# Mutations in a minibinder against a Halobacteriales Mrr domain protein

The target is a restriction endonuclease type IV Mrr domain-containing protein from Halobacteriales.

Target sequence: MSQDIEYDDFEQHVRETLAKDTGYTCTKQFEVGKSGNRWKVDCVLLDENGLRKGYVEVKETSRSSNQSTYINHMRRAYAEMGDFRDMDVPKAVVVAEKWDFGRMDWEAMMDSIDCMLVDIDEIDRFVTKLDS

Starting binder sequence: SAAARVLRLLRKSDGASFDEKLDNAFMLFDIYEAAPSDDHALKSLIRNTIKIIFKPYPSRVELLMKYIAHVDANADADDADDDDDDDQ

Predicted structure:
Amino acid sequence: MSQDIEYDDFEQHVRETLAKDTGYTCTKQFEVGKSGNRWKVDCVLLDENGLRKGYVEVKETSRSSNQSTYINHMRRAYAEMGDFRDMDVPKAVVVAEKWDFGRMDWEAMMDSIDCMLVDIDEIDRFVTKLDS
Amino acid sequence: SAAARVLRLLRKSDGASFDEKLDNAFMLFDIYEAAPSDDHALKSLIRNTIKIIFKPYPSRVELLMKYIAHVDANADADDADDDDDDDQ
Repeated sequence: MSQDIEYDDFEQHVRETLAKDTGYTCTKQFEVGKSGNRWKVDCVLLDENGLRKGYVEVKETSRSSNQSTYINHMRRAYAEMGDFRDMDVPKAVVVAEKWDFGRMDWEAMMDSIDCMLVDIDEIDRFVTKLDS
Repeated sequence: SAAARVLRLLRKSDGASFDEKLDNAFMLFDIYEAAPSDDHALKSLIRNTIKIIFKPYPSRVELLMKYIAHVDANADADDADDDDDDDQ
């Protein structure tokens, strides 16, 4: 029997995990991207002085997600995180499970805009990047 | 036809909100990804349609073209893996 991890609020669970693991405040708030557009980022990591330490989008992509939903989640995350490209703020997309729907190397695509694609078990990879 | 669908999405995008334009772009990506690898006319039409839709947002055009470049790179890798040598 495959193991499922279900959360009442996956997004809030990720925010709490990031706050615990980084020691930063992790809040959902509006941020202005390169285009001037305002995005409601799922987790903005802030140090004690309010300095941005990370931007994180959260996509609940359970095993039960259909292919079309996953692809459009990735497309939306790419569109949003790509508006923060060339900023000196580390970026990540956190998913419940990674899938290769759409025959796309989604990790490589996110990497092209300096954004890590990680699942819930890989959050430590992003935390490590914040310390470099 | 696929070309007719592309032109319909262009017309729907005239005067549309940013979010609606983005949804239409994702439908264009679906058409692009389903297109035969050698249908250069359709792929060119889609790229040009995206450029027209997002003309007020040039940084968006750049990002969306980068997405399409990834689609093309994956398709090229698949063609190479097929080892389909056509040197006519």

All structures and effects on binding described here are computational predictions, not laboratory measurements.

## E62D+K66L+H70P

In binder helix 4, E62 forms a salt bridge with target R85, K66 hydrogen-bonds to the backbone of target S112, and H70 rests on target M104 and M109. Relative to the starting design, which is the first parent, E62D+K66L+H70P is likely very detrimental to binding. No reliable bound arrangement emerges, and the parent stays. Proline may break the helix, though its effect is not isolated.

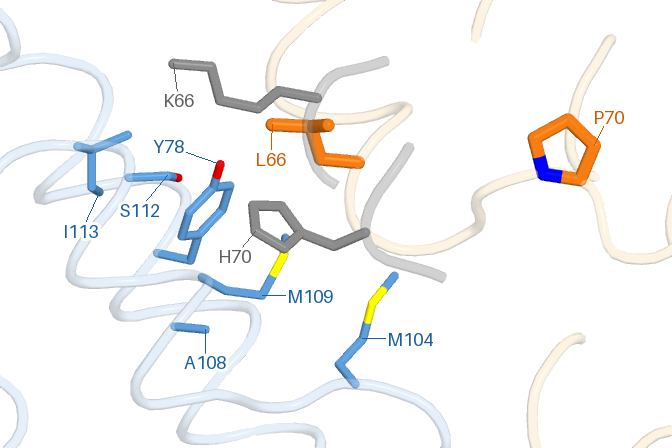
K66L and H70P near target M104, M109 and S112, with old side chains gray, new ones orange and target residues blue. The close-ups each come from a single predicted structure, whose polar contacts are dashed; the text counts only contacts that most of the models share.

## L63V+N74I+D78Q

Binder L63, also in helix 4, contacts target Y78, A79 and G82, while N74 and D78 hold target R103 by a backbone hydrogen bond and a salt bridge. Engineered into the parent, L63V+N74I+D78Q loosens predicted binding. Simple packing replaces the bonds to R103, and V63 loses both target A79 and a backbone hydrogen bond to Y78. The missing polar interactions probably contribute.

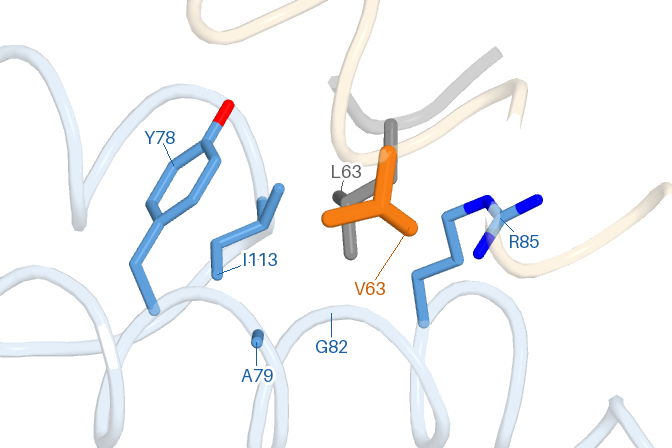
L63V beside target Y78, A79 and G82.

## R60E+Y67K+V71I

Along helix 4, R60 pairs with target D83 and contacts W39 and A79. Binder Y67 lies among target R75, Y78, M104, W106 and M109, and binder V71 grazes M104. The modelled interaction of R60E+Y67K+V71I loses much of the parent's strength. The candidate cannot be placed with confidence, plausibly because glutamate faces acidic D83 and lysine brings positive charge toward R75.

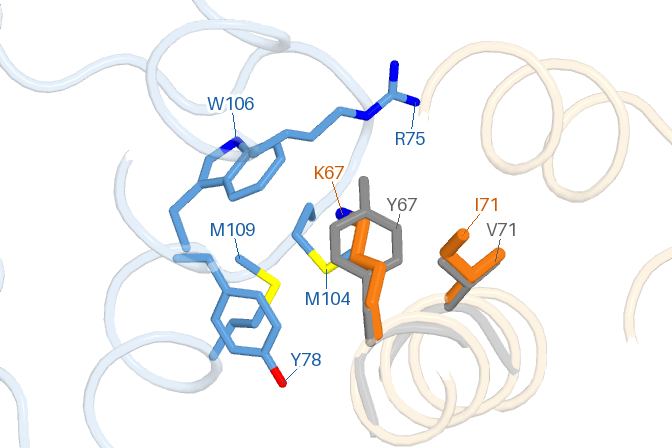
Y67K and V71I laid onto the parent's pose, near target R75, Y78, M104 and W106.

## D23L+F29M+H70L

In helix 2, D23 forms a salt bridge with target R76 and F29 leans on target R75; in helix 4, H70 meets target M104 and M109. Put simply, D23L+F29M+H70L is predicted to make the binder stick far less tightly. No dependable complex results. Losing the charge pair is one possible cause, but the mutations cannot be separated.

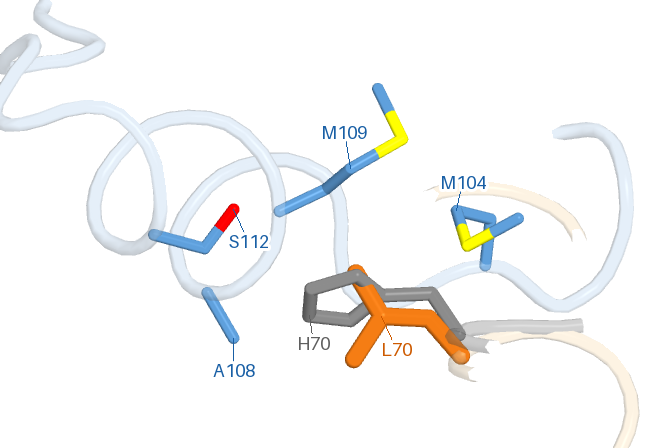
H70L superimposed on the parent's pose, beside target M104, A108, M109 and S112.

## F26P+D30A+E62K

Binder F26, in helix 2, lies against target R75 and R76, while binder D30 and E62 pair with target R75 and R85, respectively. The F26P+D30A+E62K candidate's computed grip is far looser than before. Its position on the target is uncertain. Proline probably distorts helix 2, alanine cannot form a salt bridge, and lysine may repel R85.

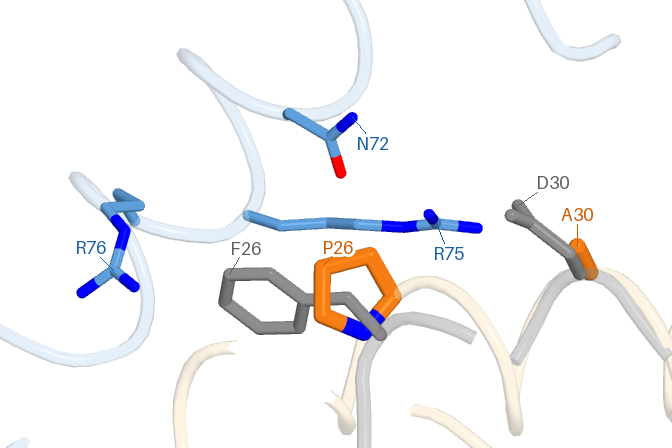
F26P and D30A laid onto the parent's pose, near target N72, R75 and R76.

## K66N+H70F+D76A

In helix 4, K66 bonds to the backbone of target S112, H70 touches target M104 and M109, and D76 has no lasting partner on the target. Consider K66N+H70F+D76A, which is expected to improve binding and becomes the parent. N66 hydrogen-bonds to target Y78 and S112, and F70 covers target A108 and S112 as well as the methionines. A76 makes no steady contact. Phenylalanine likely suits this largely nonpolar patch, with the short amide satisfying polar groups at its edge, although neither can be credited alone.

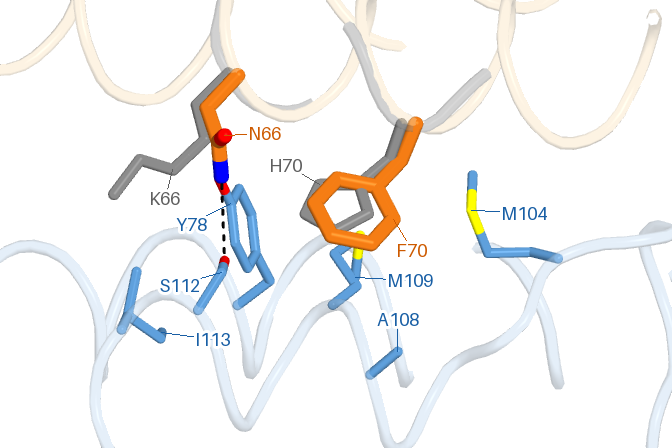
H70F and K66N with target Y78, M104, A108, M109 and S112.

## S59Y+L63M+F70G

In the new parent's helix 4, S59 brushes target S35 and R85, L63 contacts target Y78, A79, G82 and R85, and F70 covers the methionine patch. S59Y+L63M+F70G is likely to be strongly detrimental to binding. Although Y59 reaches target K34 and G82, G70 hardly meets the methionines, and binder N66 loses its hydrogen bonds. Glycine probably both uncovers the patch and destabilizes the helix.

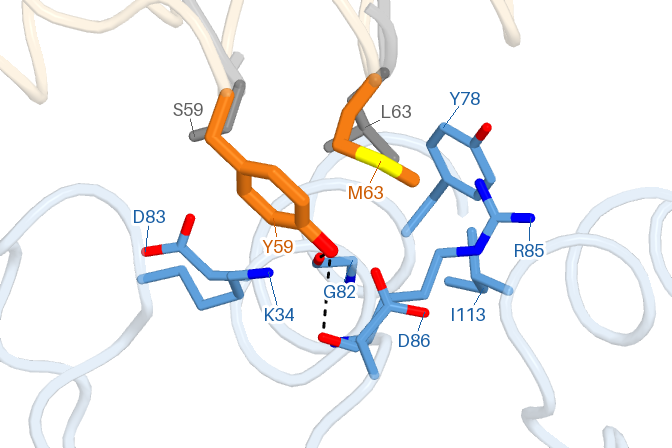
L63M and S59Y among target K34, Y78, G82 and R85.

## F18Q+I46V

Binder F18, in helix 2, rests against target N37 and W39, whereas I46, in helix 3, has no steady target contact. Introduced into the parent, F18Q+I46V tightens predicted binding and is carried forward. Q18 keeps N37 but loses W39, V46 stays out of contact, and binder S59 now touches target K34. These contacts do not clearly explain the gain.

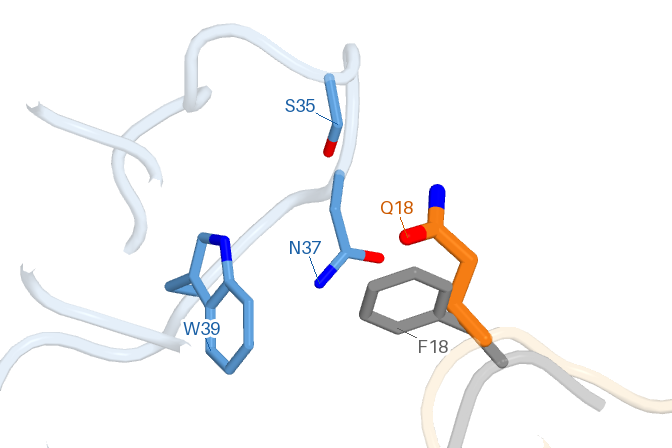
F18Q beside target S35, N37 and W39.

## D23Q+L63H

Binder D23 pairs with target R76, and binder L63 sits against target Y78 and G82. The interaction made by D23Q+L63H loses considerable computed strength against the parent. Q23 only skims R76, while H63 keeps its neighbours and adds contact with target I113 and a hydrogen bond to the Y78 backbone. The lost salt bridge, the cost of burying a polar ring, or both may outweigh those additions.

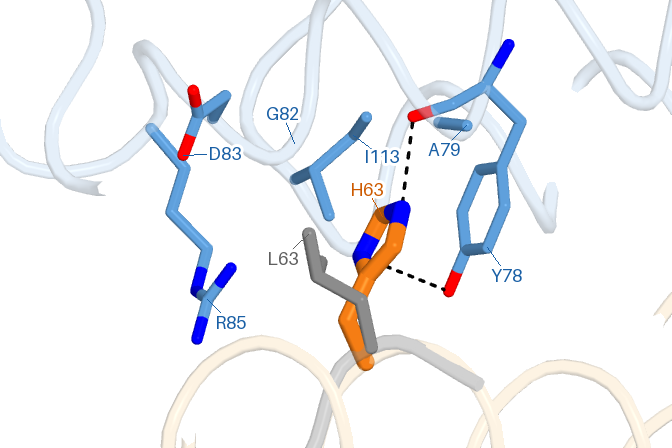
L63H with target Y78, G82 and I113.

## F26D+L63E+V71A

Binder F26 lies over target R75 and R76, L63 meets target Y78 and G82, and V71 is at the fringe of target M104. In short, F26D+L63E+V71A is expected to make the binder stick much less tightly. No convincing bound structure is found. Carboxylates are costly to remove from water, so they may be poor substitutes for these packing side chains, even near arginines.

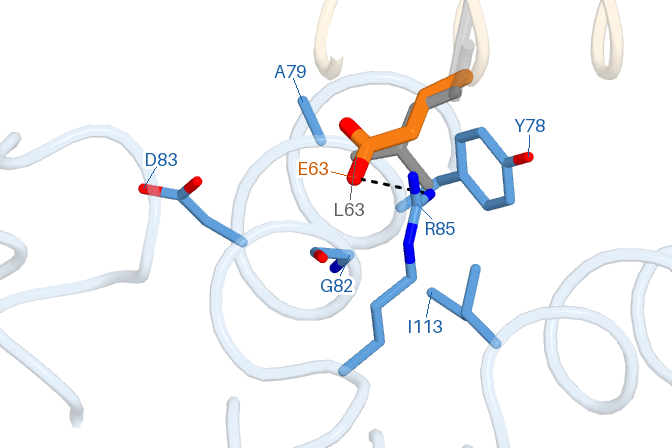
L63E near target Y78, G82, D83 and R85.

## Q18F+K51R+R60Q

Binder Q18 touches target N37, K51 in helix 3 has no stable target contact, and R60 bonds to target S35 and pairs with D83. The modelled grip of Q18F+K51R+R60Q is tighter than before, making this candidate the parent. The restored F18 regains target W39, R51 remains without a partner, and Q60 hydrogen-bonds to target D83 and the A79 backbone. Binder Y67 loses its contact with target Y78. Renewed aromatic packing and a compact amide may both help, though the earlier gain with Q18 cautions against crediting F18.

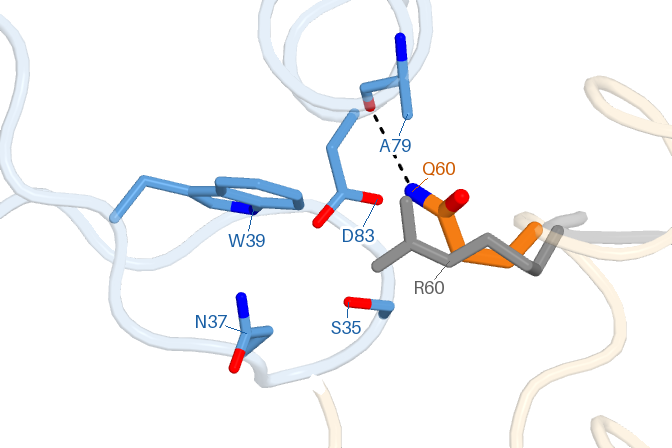
R60Q among target S35, W39, A79 and D83.

## D19K+F70I

In helix 2, D19 forms a salt bridge with target R76; in helix 4, F70 spans target M104, A108, M109 and S112. Consider D19K+F70I, which tends to leave predicted binding about the same, so the parent is retained. K19 scarcely reaches R76, I70 keeps only the methionines, and binder N74 loses its bond to target R103. The D19 bridge seems dispensable, perhaps because binder D23 also engages R76, and isoleucine may supply enough nonpolar bulk.

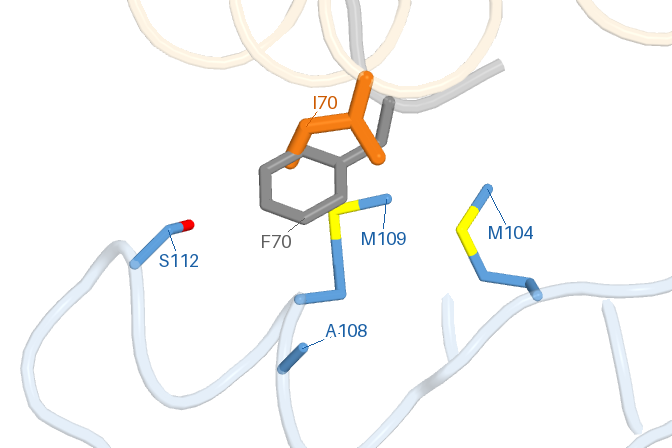
F70I against target M104, A108, M109 and S112.

## E62A+Y67F+F70Y

Binder E62 pairs with target R85, Y67 hydrogen-bonds to target R75 amid nonpolar contacts, and F70 occupies the methionine patch. Relative to the parent, E62A+Y67F+F70Y is likely detrimental to binding. A62 loses the salt bridge, F67 keeps its packing but lacks the hydrogen bond, and Y70 gives up target A108 and S112. Binder S59 and L63 also lose interactions with R85, suggesting that weaker anchoring at the arginines contributes.

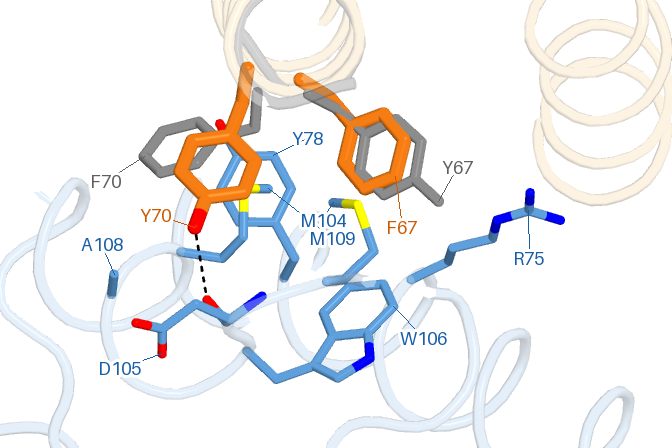
Y67F and F70Y near target R75, Y78, M104, W106 and M109.

## Y57N+N66F

Binder Y57, in a loop, lightly touches target S35, and binder N66 hydrogen-bonds to target Y78 and S112. Built into the parent, Y57N+N66F loosens modelled binding. N57 remains as marginal as the tyrosine, while F66 merely grazes Y78. The lost hydrogen bonds are the likelier cause, although an effect on the loop is possible.

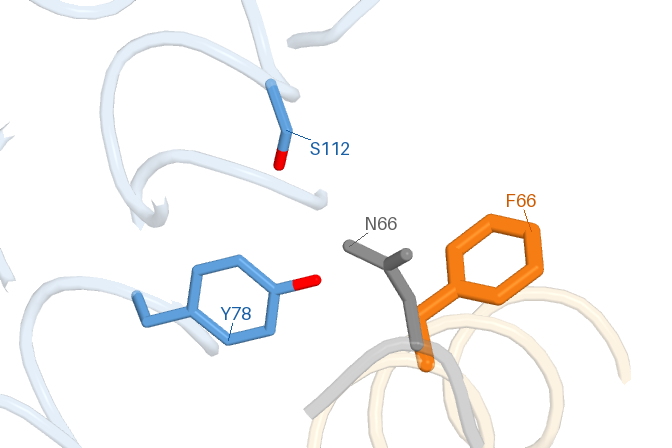
N66F beside target Y78 and S112.

## F18H+D23W

In helix 2, F18 contacts target N37 and W39, and D23 pairs with target R76. The predicted interaction of F18H+D23W is far weaker than the parent's. The candidate settles into no trustworthy pose. Tryptophan removes the charge and adds bulk beside R76, and the result fits the large losses in other candidates that replace D23.

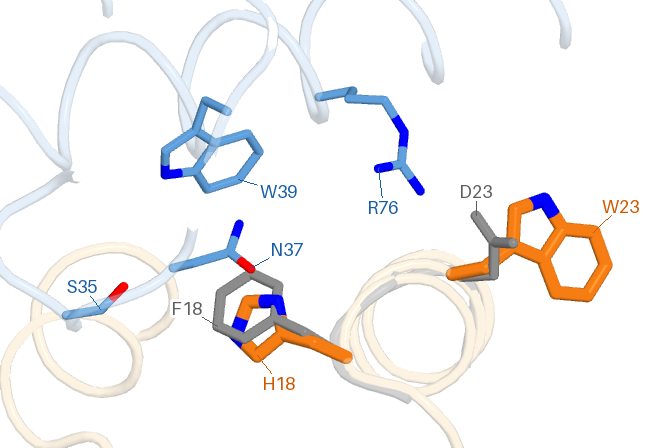
D23W and F18H overlaid on the parent's pose, with target N37, W39 and R76.

## F26N+E33P

Binder F26 covers target R75 and R76, and E33, further along helix 2, forms a salt bridge with R75. Put simply, F26N+E33P is computed to make the binder stick far less tightly. N26 retains R75 and bonds to target N72 but loses R76, and P33 has no lasting contact. The new bond probably cannot repay the lost aromatic surface and salt bridge, and proline may disturb the helix.

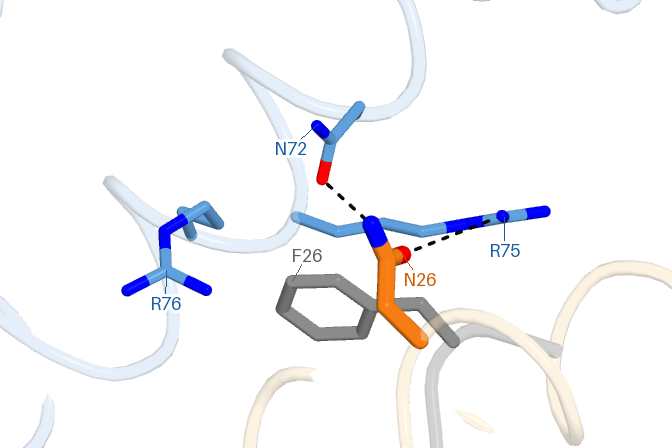
F26N with target N72, R75 and R76.

## F18H+Q60K+F70T

Binder F18 meets target N37 and W39, Q60 bonds to target A79 and D83, and F70 spans the methionine patch. The expected grip of F18H+Q60K+F70T is looser than before. H18 and K60 keep the same partners, with K60 forming a salt bridge to D83. However, T70 reaches only the methionines, and binder N66 releases target S112. Since isoleucine is tolerated with the same reduced contacts, threonine's smaller, more polar side chain may be the difficulty.

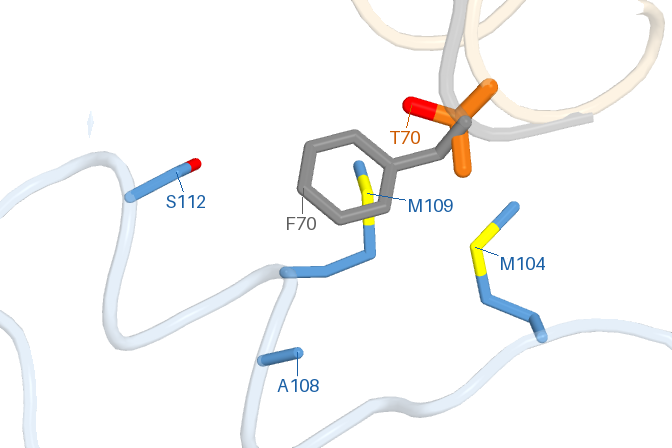
F70T beside target M104, A108, M109 and S112.

## D30W+Y67T+V71W

Binder D30 and Y67 both bond to target R75, Y67 also lies against target M104, W106 and M109, and binder V71 skims M104. Consider D30W+Y67T+V71W, which is predicted to worsen binding. W30 finds target S68 and I71, and binder W71 finds target R103, but T67 keeps only M109. Backbone hydrogen bonds from binder F26, S59 and L63 also disappear. New peripheral packing apparently fails to replace the network around R75.

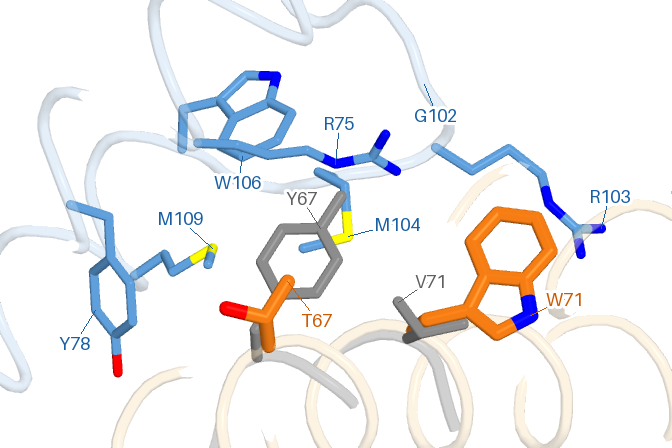
Y67T and V71W near target R75, R103, M104, W106 and M109.

## The resulting design and the target's preferences

The best design carries I46V+K51R+R60Q+K66N+H70F+D76A, with F18 restored, and is predicted to bind far better than the start.

Final binder sequence: SAAARVLRLLRKSDGASFDEKLDNAFMLFDIYEAAPSDDHALKSLVRNTIRIIFKPYPSQVELLMNYIAFVDANAAADDADDDDDDDQ

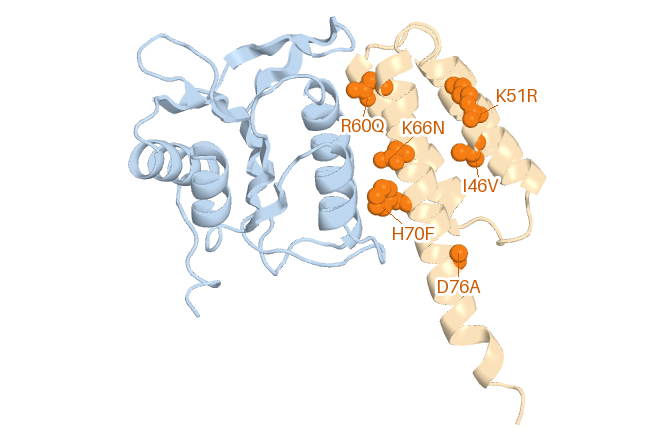
The whole final complex, with the target pale blue, the binder pale orange and side chains that differ from the start as orange spheres.

The predictions favor an interface carried by binder helices 2 and 4, although every candidate combines mutations, so preferences at single positions remain inferences. On helix 2, they favor acidic side chains at 23, 30 and 33 to pair with target R75 and R76, and aromatic rings at 26 and 29 to lie against that arginine surface. Positions 18 and 19 appear more forgiving.

On helix 4, they favor leucine at 63 against target Y78 and G82, tyrosine at 67 to combine packing with a hydrogen bond to target R75, and a sizeable hydrophobic residue at 70, phenylalanine or isoleucine, over target M104 and M109. Polar side chains complete this face: glutamine at 60 for target A79 and D83, glutamate at 62 for target R85, asparagine at 66 for target Y78 and S112, and binder N74 and D78 for target R103.

The predictions disfavor proline or glycine in these helices, charged residues at packing positions 26, 63 and 67, removal of the acid at 23, and trading established hydrogen bonds or salt bridges for nonpolar bulk.